Scientist: The target is the 3-phenylpropionate dioxygenase ferredoxin subunit from unclassified Methanomassiliicoccales.

Target sequence: MKVLVGKDADIKEGRLKGVVVDGRKFVVGRYLGQLFAMDGKCSHAGFDLIYGTVRDGTVICPAHGAAFDINDGRKVAHAGAKDLRVYIVSVEGDDVYMEI

Starting nanobody, numbered sequentially: QVQLQESGGGLVQAGGSLRLSCAASGRTSGIKFMGWYRQAPGKERELVATINDDLRAYYADSVRGRFTIARDNAKNTVYLQMNSLNPEDTAVYYCNAIEVDLPEGTSENYWGQGTQVTVSS

Structure prediction before any mutation:
């Protein structure tokens, strides 16, 4: 299912944008110019990743420091967390879409 | 739009204590989280502690019970009291602030320049 995220220009380097589809939360961001999308809740304690940081190719949850690779969603920090799903992001004109 | 200034780093013997401070200036009204991250040589930057605007604190497992984070919302300042320091705590400590713009559903992260903490054995 293809979902409109927002404008490409509004997703600036290092920012996270939250998206909700049928009650599920997602985050979309940009790192080193590349868009990424992943599950929007930390797998450790369910904390909203909109409050996370984008650093060194990961999204870091501010609760307990769980970190997730932006390319494949693999947990790179915190033993209590599990991998997150990542989603394909595409740009059409000025708009960003996420495939879920 | 937000500037962060750390202070309080230095050299301390193992078992000792340090207190870090970080003051935020500029457009500070949207800051939801403030906190501390650290980066040791050759390692990735990792979370140490964070605290939200309701003063709820969160800690990495490695520092829980030894470090205490506090936040003064009126001064837009966050503090990290570091007790029972050991050489593995040696790192550059970075202040972080997370601004969230709820109408747009976006966030932005701000970082300080870092302050060195060195714990000698």
């Amino acid at each position: 299912m293809k979902v409109l995220v927002g404008k490409d220009a509004d997703i600036k380097e290092g920012r996270l944008k939250g998206v909700v589809v049928d009650g599920r939360k997602f985050v979309v961001g940009r790192y080193l110019g590349q868009l990424f999308a992943m599950d929007g809740k930390c797998s450790h304690a369910g904390f909203d990743l909109i409050y996370g940081t984008v650093r060194d190719g990961t999204v870091i949850c501010p609760a307990h420091g769980a970190a997730f690779d932006i390319n494949d969603g693999r947990k790179v920090a915190h033993a209590g967390a599990k991998d997150l799903r990542v989603y394909i992001v595409s740009v059409e004109g000025d708009d960003v879409y996420m495939e879920i | 739009q937000v500037q962060l200034q750390e202070s309080g780093g230095g050299l301390v013997q193992a078992g000792g204590s340090l207190r870090l401070s970080c003051a935020a200036s500029g457009r500070t009204s949207g800051i939801k989280f403030m906190g501390w991250y650290r980066q040791a040589p050759g390692k990735e930057r990792e979370l140490v502690a964070t605290i939200n605007d309701d003063l709820r604190a969160y800690y990495a497992d490695s520092v829980r019970g030894r470090f205490t984070i506090a936040r003064d919302n009126a001064k837009n300042t966050v503090y990290l009291q570091m007790n029972s320091l050991n050489p593995e705590d040696t790192a550059v400590y970075y202040c972080n602030a997370i601004e969230v713009d709820l109408p747009e559903g976006t966030s932005e992260n701000y970082w300080g320049q870092g302050t060195q903490v060195t714990v000698s054995s």

Colleague: All structures and outcomes here are computed predictions rather than measurements.

Scientist: What happens with glutamate 108 to tyrosine and asparagine 109 to alanine, in the binder's CDR3?

Colleague: Predicted affinity is about level, so the starting design remains the current lead. Tyr108 trades a salt bridge to target Arg15 for added packing on Gly14. Ala109 still touches target Thr53 but loses a hydrogen bond to the Gly52 backbone.

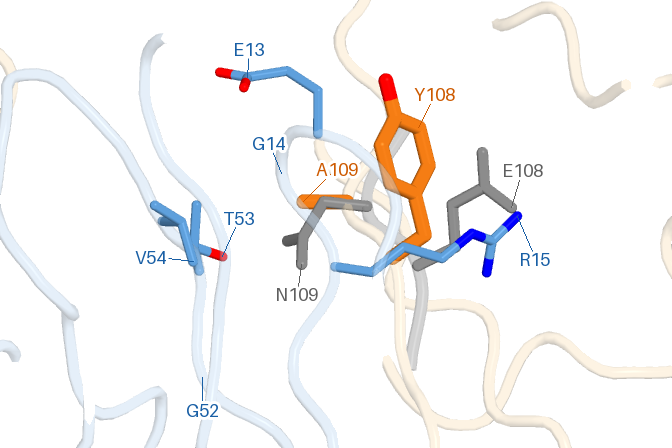
Glutamate 108 to tyrosine and asparagine 109 to alanine, with old side chains gray, new ones orange, and target residues, including Arg15 and Thr53, blue. These views use one predicted model apiece and draw its polar contacts as dashes; the text counts only contacts that most of the models share.

Scientist: And tyrosine 59 to phenylalanine, in CDR2?

Colleague: It is predicted to be tolerated, but is not carried forward. Either ring only grazes target Ala63 and His64, so the hydroxyl probably contributes little.

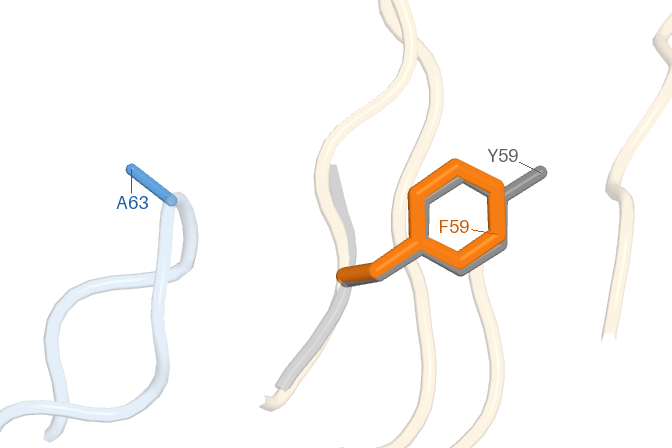
Tyrosine 59 to phenylalanine, near target Ala63.

Scientist: What about phenylalanine 33 to histidine, in CDR1, with asparagine 109 to proline?

Colleague: Predicted binding is weaker. Phe33 lies against target Phe47 and Tyr51, and Asn109 bonds to target Gly52, but the variant cannot be placed reliably. Histidine's polarity or proline's backbone restriction could be responsible.

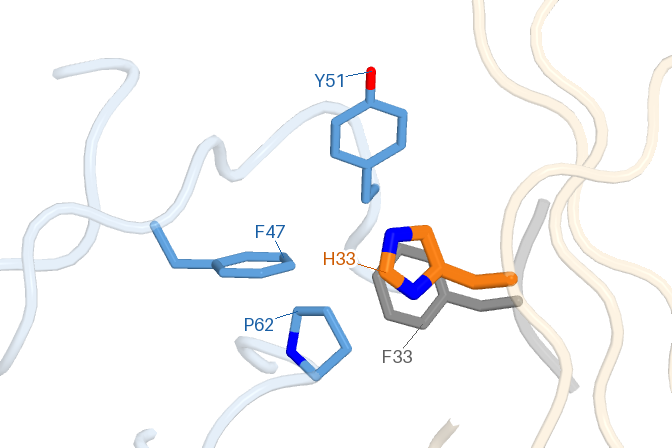
Phenylalanine 33 to histidine, near target Phe47, Tyr51 and Pro62.

Scientist: How does tyrosine 58 to tryptophan fare, in CDR2?

Colleague: It scores below the current lead. Tyr58 rests on target Phe47 and Ala63. The larger ring may fit poorly there, though its position is uncertain.

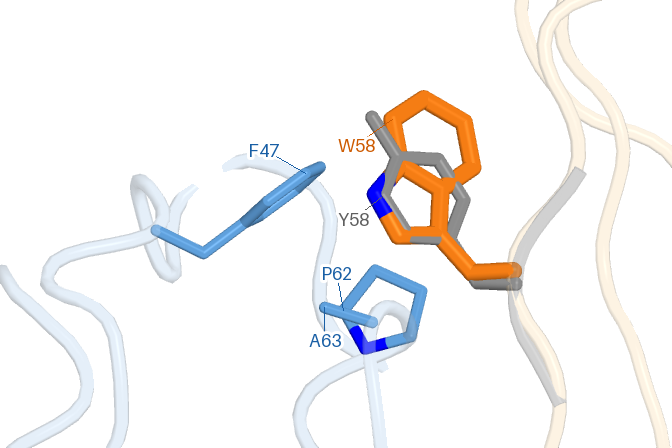
Tyrosine 58 to tryptophan, near target Phe47, Pro62 and Ala63.

Scientist: And tyrosine 58 to methionine?

Colleague: Predicted affinity falls. The new contacts are unclear, but a flexible chain may be a poor substitute for a flat ring against target Phe47.

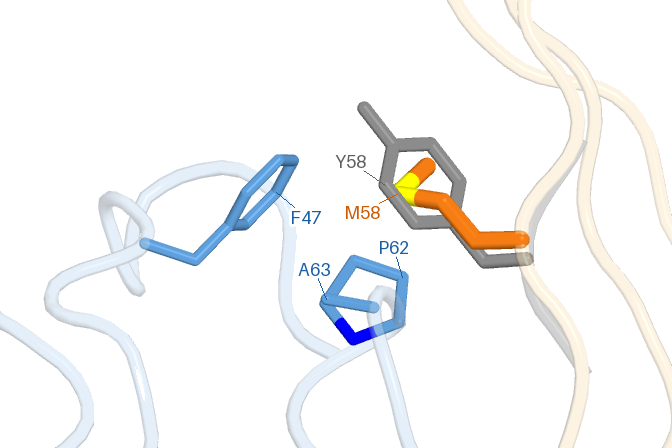
Tyrosine 58 to methionine, beside target Phe47 and Ala63.

Scientist: What of phenylalanine 33 to leucine with glutamate 108 to tryptophan?

Colleague: Predicted binding is much weaker. The pair removes both the ring against target Phe47 and Tyr51 and the salt bridge to Arg15. No dependable structure emerges, and neither edit can be singled out.

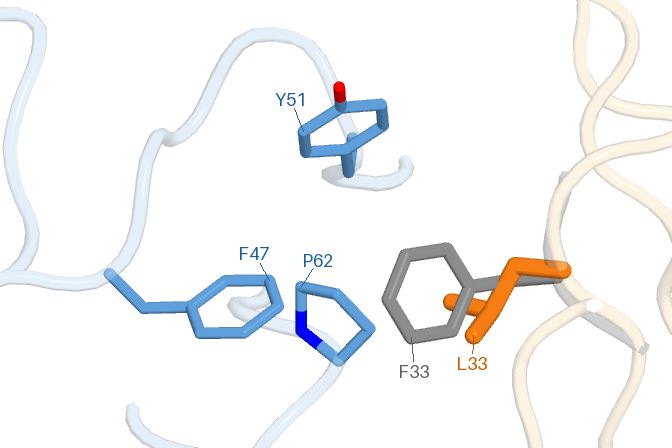
Phenylalanine 33 to leucine, overlaid on the earlier design's pose near target Phe47 and Tyr51.

Scientist: What does valine 100 to tyrosine do, in CDR3?

Colleague: Predicted affinity rises, and this variant becomes the current lead. Valine touches only target Tyr51, whereas tyrosine also reaches Ile50. Covering more of that hydrophobic helical surface plausibly explains the gain.

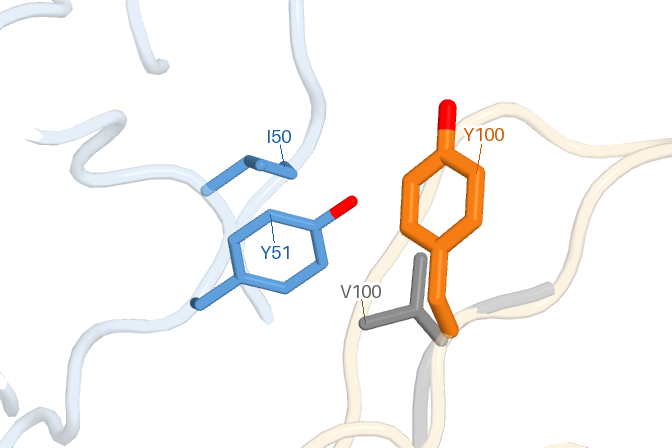
Valine 100 to tyrosine, beside target Ile50 and Tyr51.

Scientist: How about phenylalanine 33 to methionine with tyrosine 58 to phenylalanine?

Colleague: The pair is predicted to be damaging. Met33 keeps target Tyr51 and Pro62 but loses Phe47, while Phe58 retains tyrosine's partners. That points toward position 33, without isolating it.

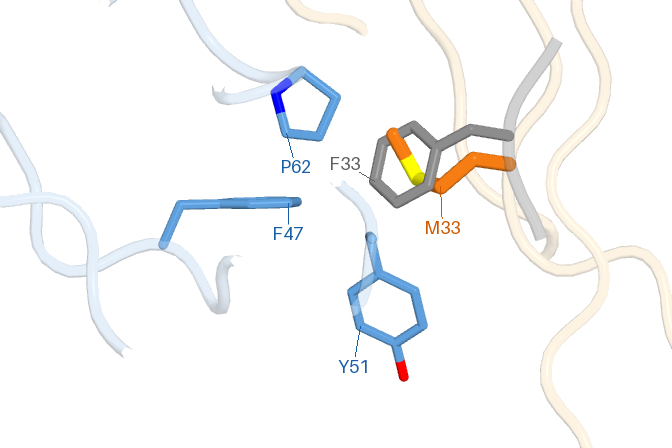
Phenylalanine 33 to methionine, near target Phe47, Tyr51 and Pro62.

Scientist: And glycine 105 to tyrosine, in CDR3?

Colleague: Predicted binding is much stronger, so Tyr105 joins Tyr100 in the current lead. The backbone hydrogen bond to target Gly18 persists. Where glycine has no side chain, tyrosine lies across target Gly18, Val19, Val20 and Ile50 and hydrogen-bonds to Asp48. Binder Asn109 also gains a backbone bond to target Gly14. The new polar bonds and packing may both contribute.

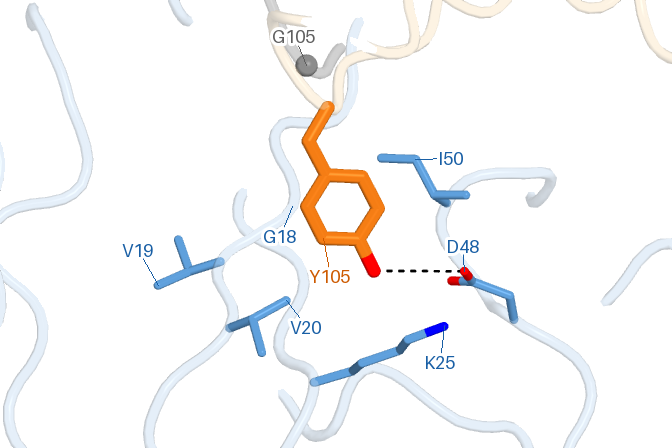
Glycine 105 to tyrosine, among target Gly18, Val19, Val20, Asp48 and Ile50.

Scientist: What about phenylalanine 33 to isoleucine with isoleucine 98 to valine, in CDR3?

Colleague: Predicted affinity hardly moves, and the current lead stays. Ile33 keeps target Phe47 and Tyr51 and adds Pro62, while Val98 still meets Tyr51. Elsewhere, binder Tyr37 and Asn109 gain contacts with target Thr53, and binder Leu47 with target His64.

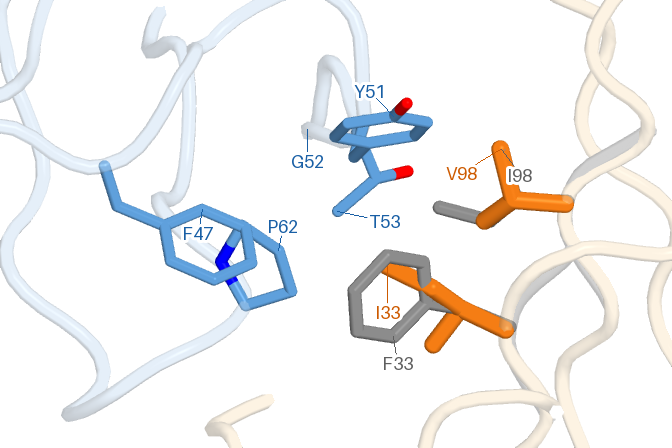
Phenylalanine 33 to isoleucine and isoleucine 98 to valine, near target Phe47, Tyr51 and Pro62.

Scientist: And phenylalanine 33 to isoleucine alone?

Colleague: Predicted affinity is lower. Isoleucine still touches target Phe47 and Tyr51, but a ring probably suits those aromatic partners better. Comparison with the previous variant suggests that Val98 offsets the loss.

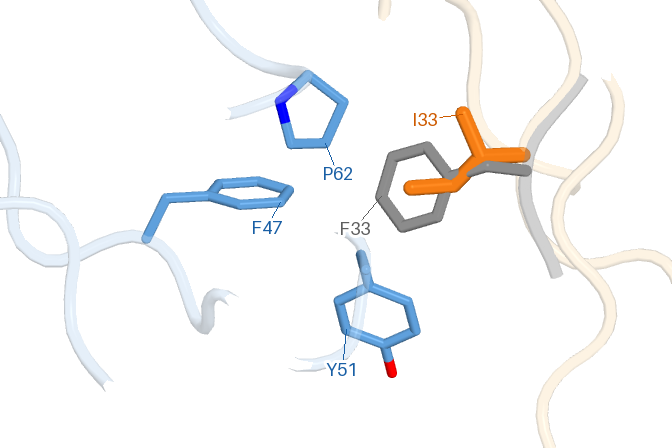
Phenylalanine 33 to isoleucine, beside target Phe47 and Tyr51.

Scientist: What happens with threonine 50 to phenylalanine, in the binder's CDR2?

Colleague: It scores below the current lead. Both residues touch target Pro62, but only threonine has a hydroxyl to bond with its backbone. Losing that bond is a likely cause.

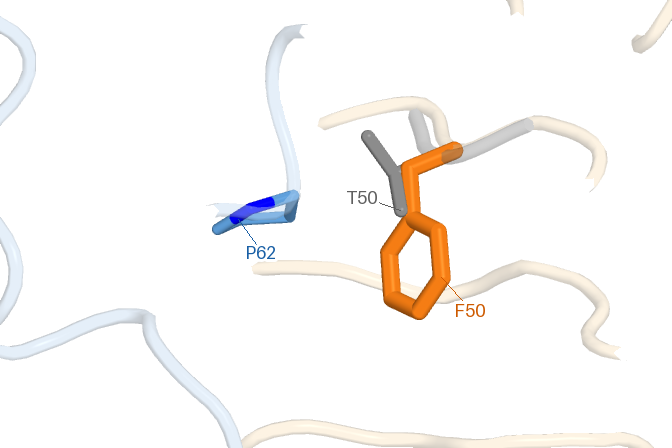
Threonine 50 to phenylalanine, beside target Pro62.

Scientist: How does tyrosine 58 to isoleucine fare?

Colleague: Predicted affinity falls sharply. Isoleucine keeps target Ala63 and picks up His64, but loses Phe47. A short, branched chain apparently cannot reach where the ring does.

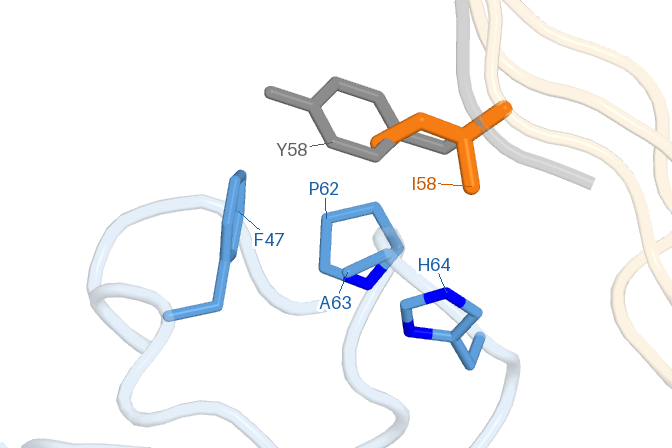
Tyrosine 58 to isoleucine, near target Phe47, Ala63 and His64.

Scientist: And tyrosine 105 to phenylalanine?

Colleague: Predicted binding is weaker. The backbone bond and packing along target Gly18 to Val20 survive, but the Asp48 hydrogen bond and Ile50 contact disappear. The hydroxyl seems to help anchor this ring.

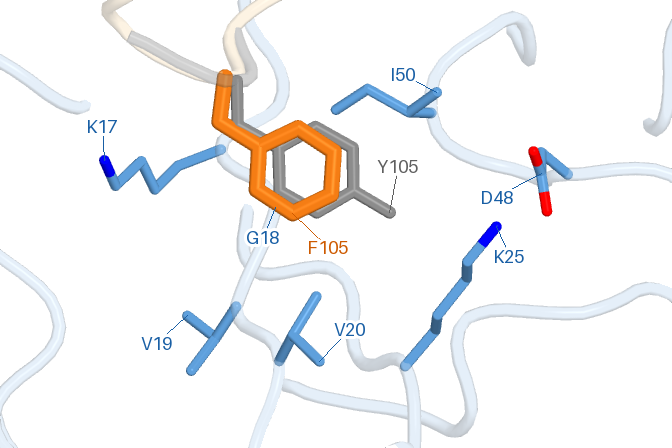
Tyrosine 105 to phenylalanine, near target Val20, Asp48 and Ile50.

Scientist: What of tyrosine 58 to phenylalanine with tyrosine 105 to aspartate?

Colleague: Together they are predicted to be tolerated, leaving the current lead unchanged. Phe58 still meets target Phe47 and Ala63, while Asp105 keeps only the backbone bond and packing with target Gly18. The contacts do not explain why so much is lost at so little cost.

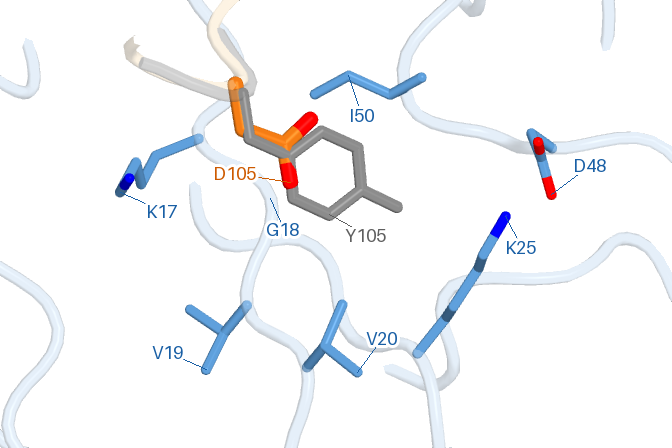
Tyrosine 105 to aspartate, near target Gly18, Lys25 and Asp48.

Scientist: What does serine 107 to isoleucine do, in CDR3?

Colleague: It is predicted to be severely damaging. Serine pairs its backbone with target Leu16 and also hydrogen-bonds to the Ile50 backbone. Isoleucine's placement is uncertain, but it lacks the hydroxyl and may crowd the site.

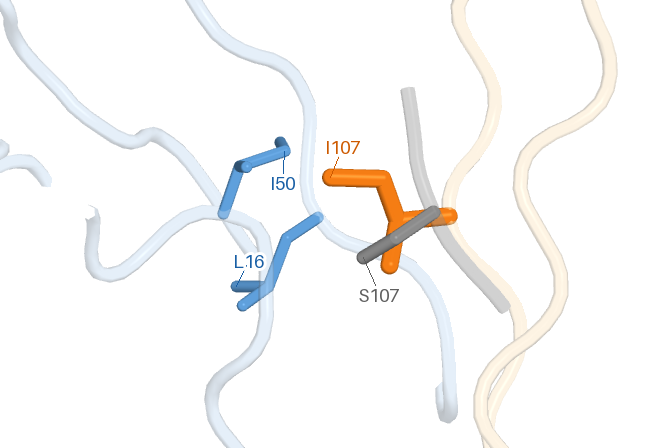
Serine 107 to isoleucine, overlaid on the earlier design's pose near target Leu16 and Ile50.

Scientist: How about isoleucine 98 to valine with asparagine 109 to glutamine?

Colleague: Predicted affinity is higher, and both edits enter the current lead. Val98 keeps the contact with target Tyr51. Gln109 retains the target Gly14 backbone bond and Thr53 contact, adds packing on Gly14, and bonds to the backbone of Val54 instead of Gly52. The longer amide may suit that strand, though either edit could supply the gain.

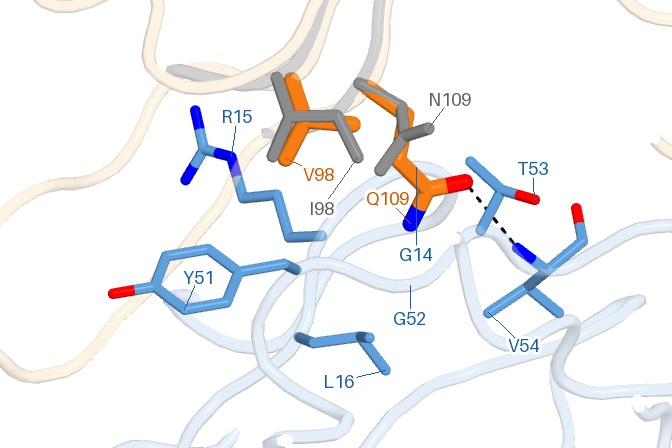
Isoleucine 98 to valine and asparagine 109 to glutamine, near target Gly14, Tyr51, Thr53 and Val54.

Scientist: And tyrosine 100 to phenylalanine?

Colleague: It scores about level with the current lead, which keeps tyrosine. Both rings cover target Ile50 and Tyr51, suggesting that the ring matters here more than the hydroxyl.

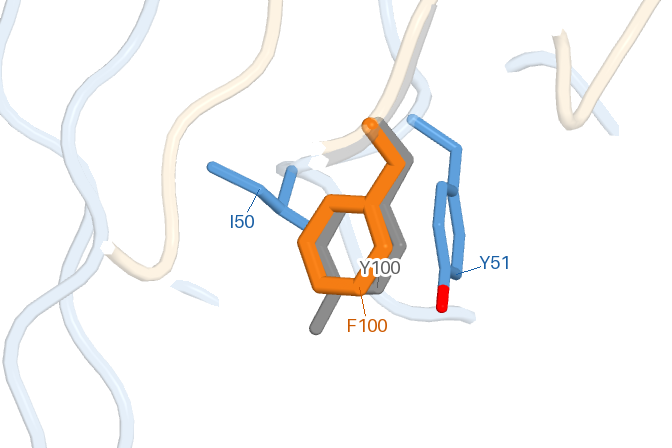
Tyrosine 100 to phenylalanine, beside target Ile50 and Tyr51.

Scientist: Which design comes out best overall?

Colleague: The one carrying Val98, Tyr100, Tyr105 and Gln109. Its predicted binding is much stronger than the starting design's, and its interface is modelled with confidence.

Final sequence: QVQLQESGGGLVQAGGSLRLSCAASGRTSGIKFMGWYRQAPGKERELVATINDDLRAYYADSVRGRFTIARDNAKNTVYLQMNSLNPEDTAVYYCNAVEYDLPEYTSEQYWGQGTQVTVSS

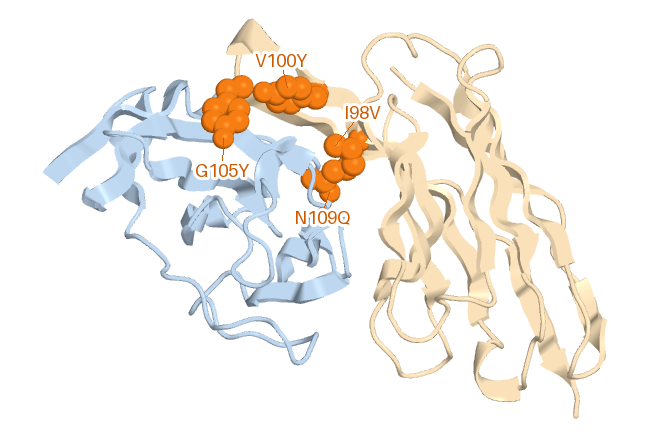
The final complex, with the target pale blue, the binder pale orange and side chains that differ from the start as orange spheres.

Scientist: What does this target want from a binder?

Colleague: The predictions favor aromatic rings around target Phe47, Ile50 and Tyr51: phenylalanine at binder position 33, tyrosine or perhaps phenylalanine at 58, and either at 100. They also favor hydrogen bonds to the target backbone, from small hydroxyl residues at binder positions 50 and 107 and from Gln109, paired with Val98. At 105, tyrosine offers both packing and a bond to target Asp48, although aspartate is tolerated alongside Phe58.

They disfavor bulky hydrophobic replacements at 50 and 107, phenylalanine in place of Tyr105, tryptophan or nonaromatic chains at 58, and, in most variants, replacing Phe33.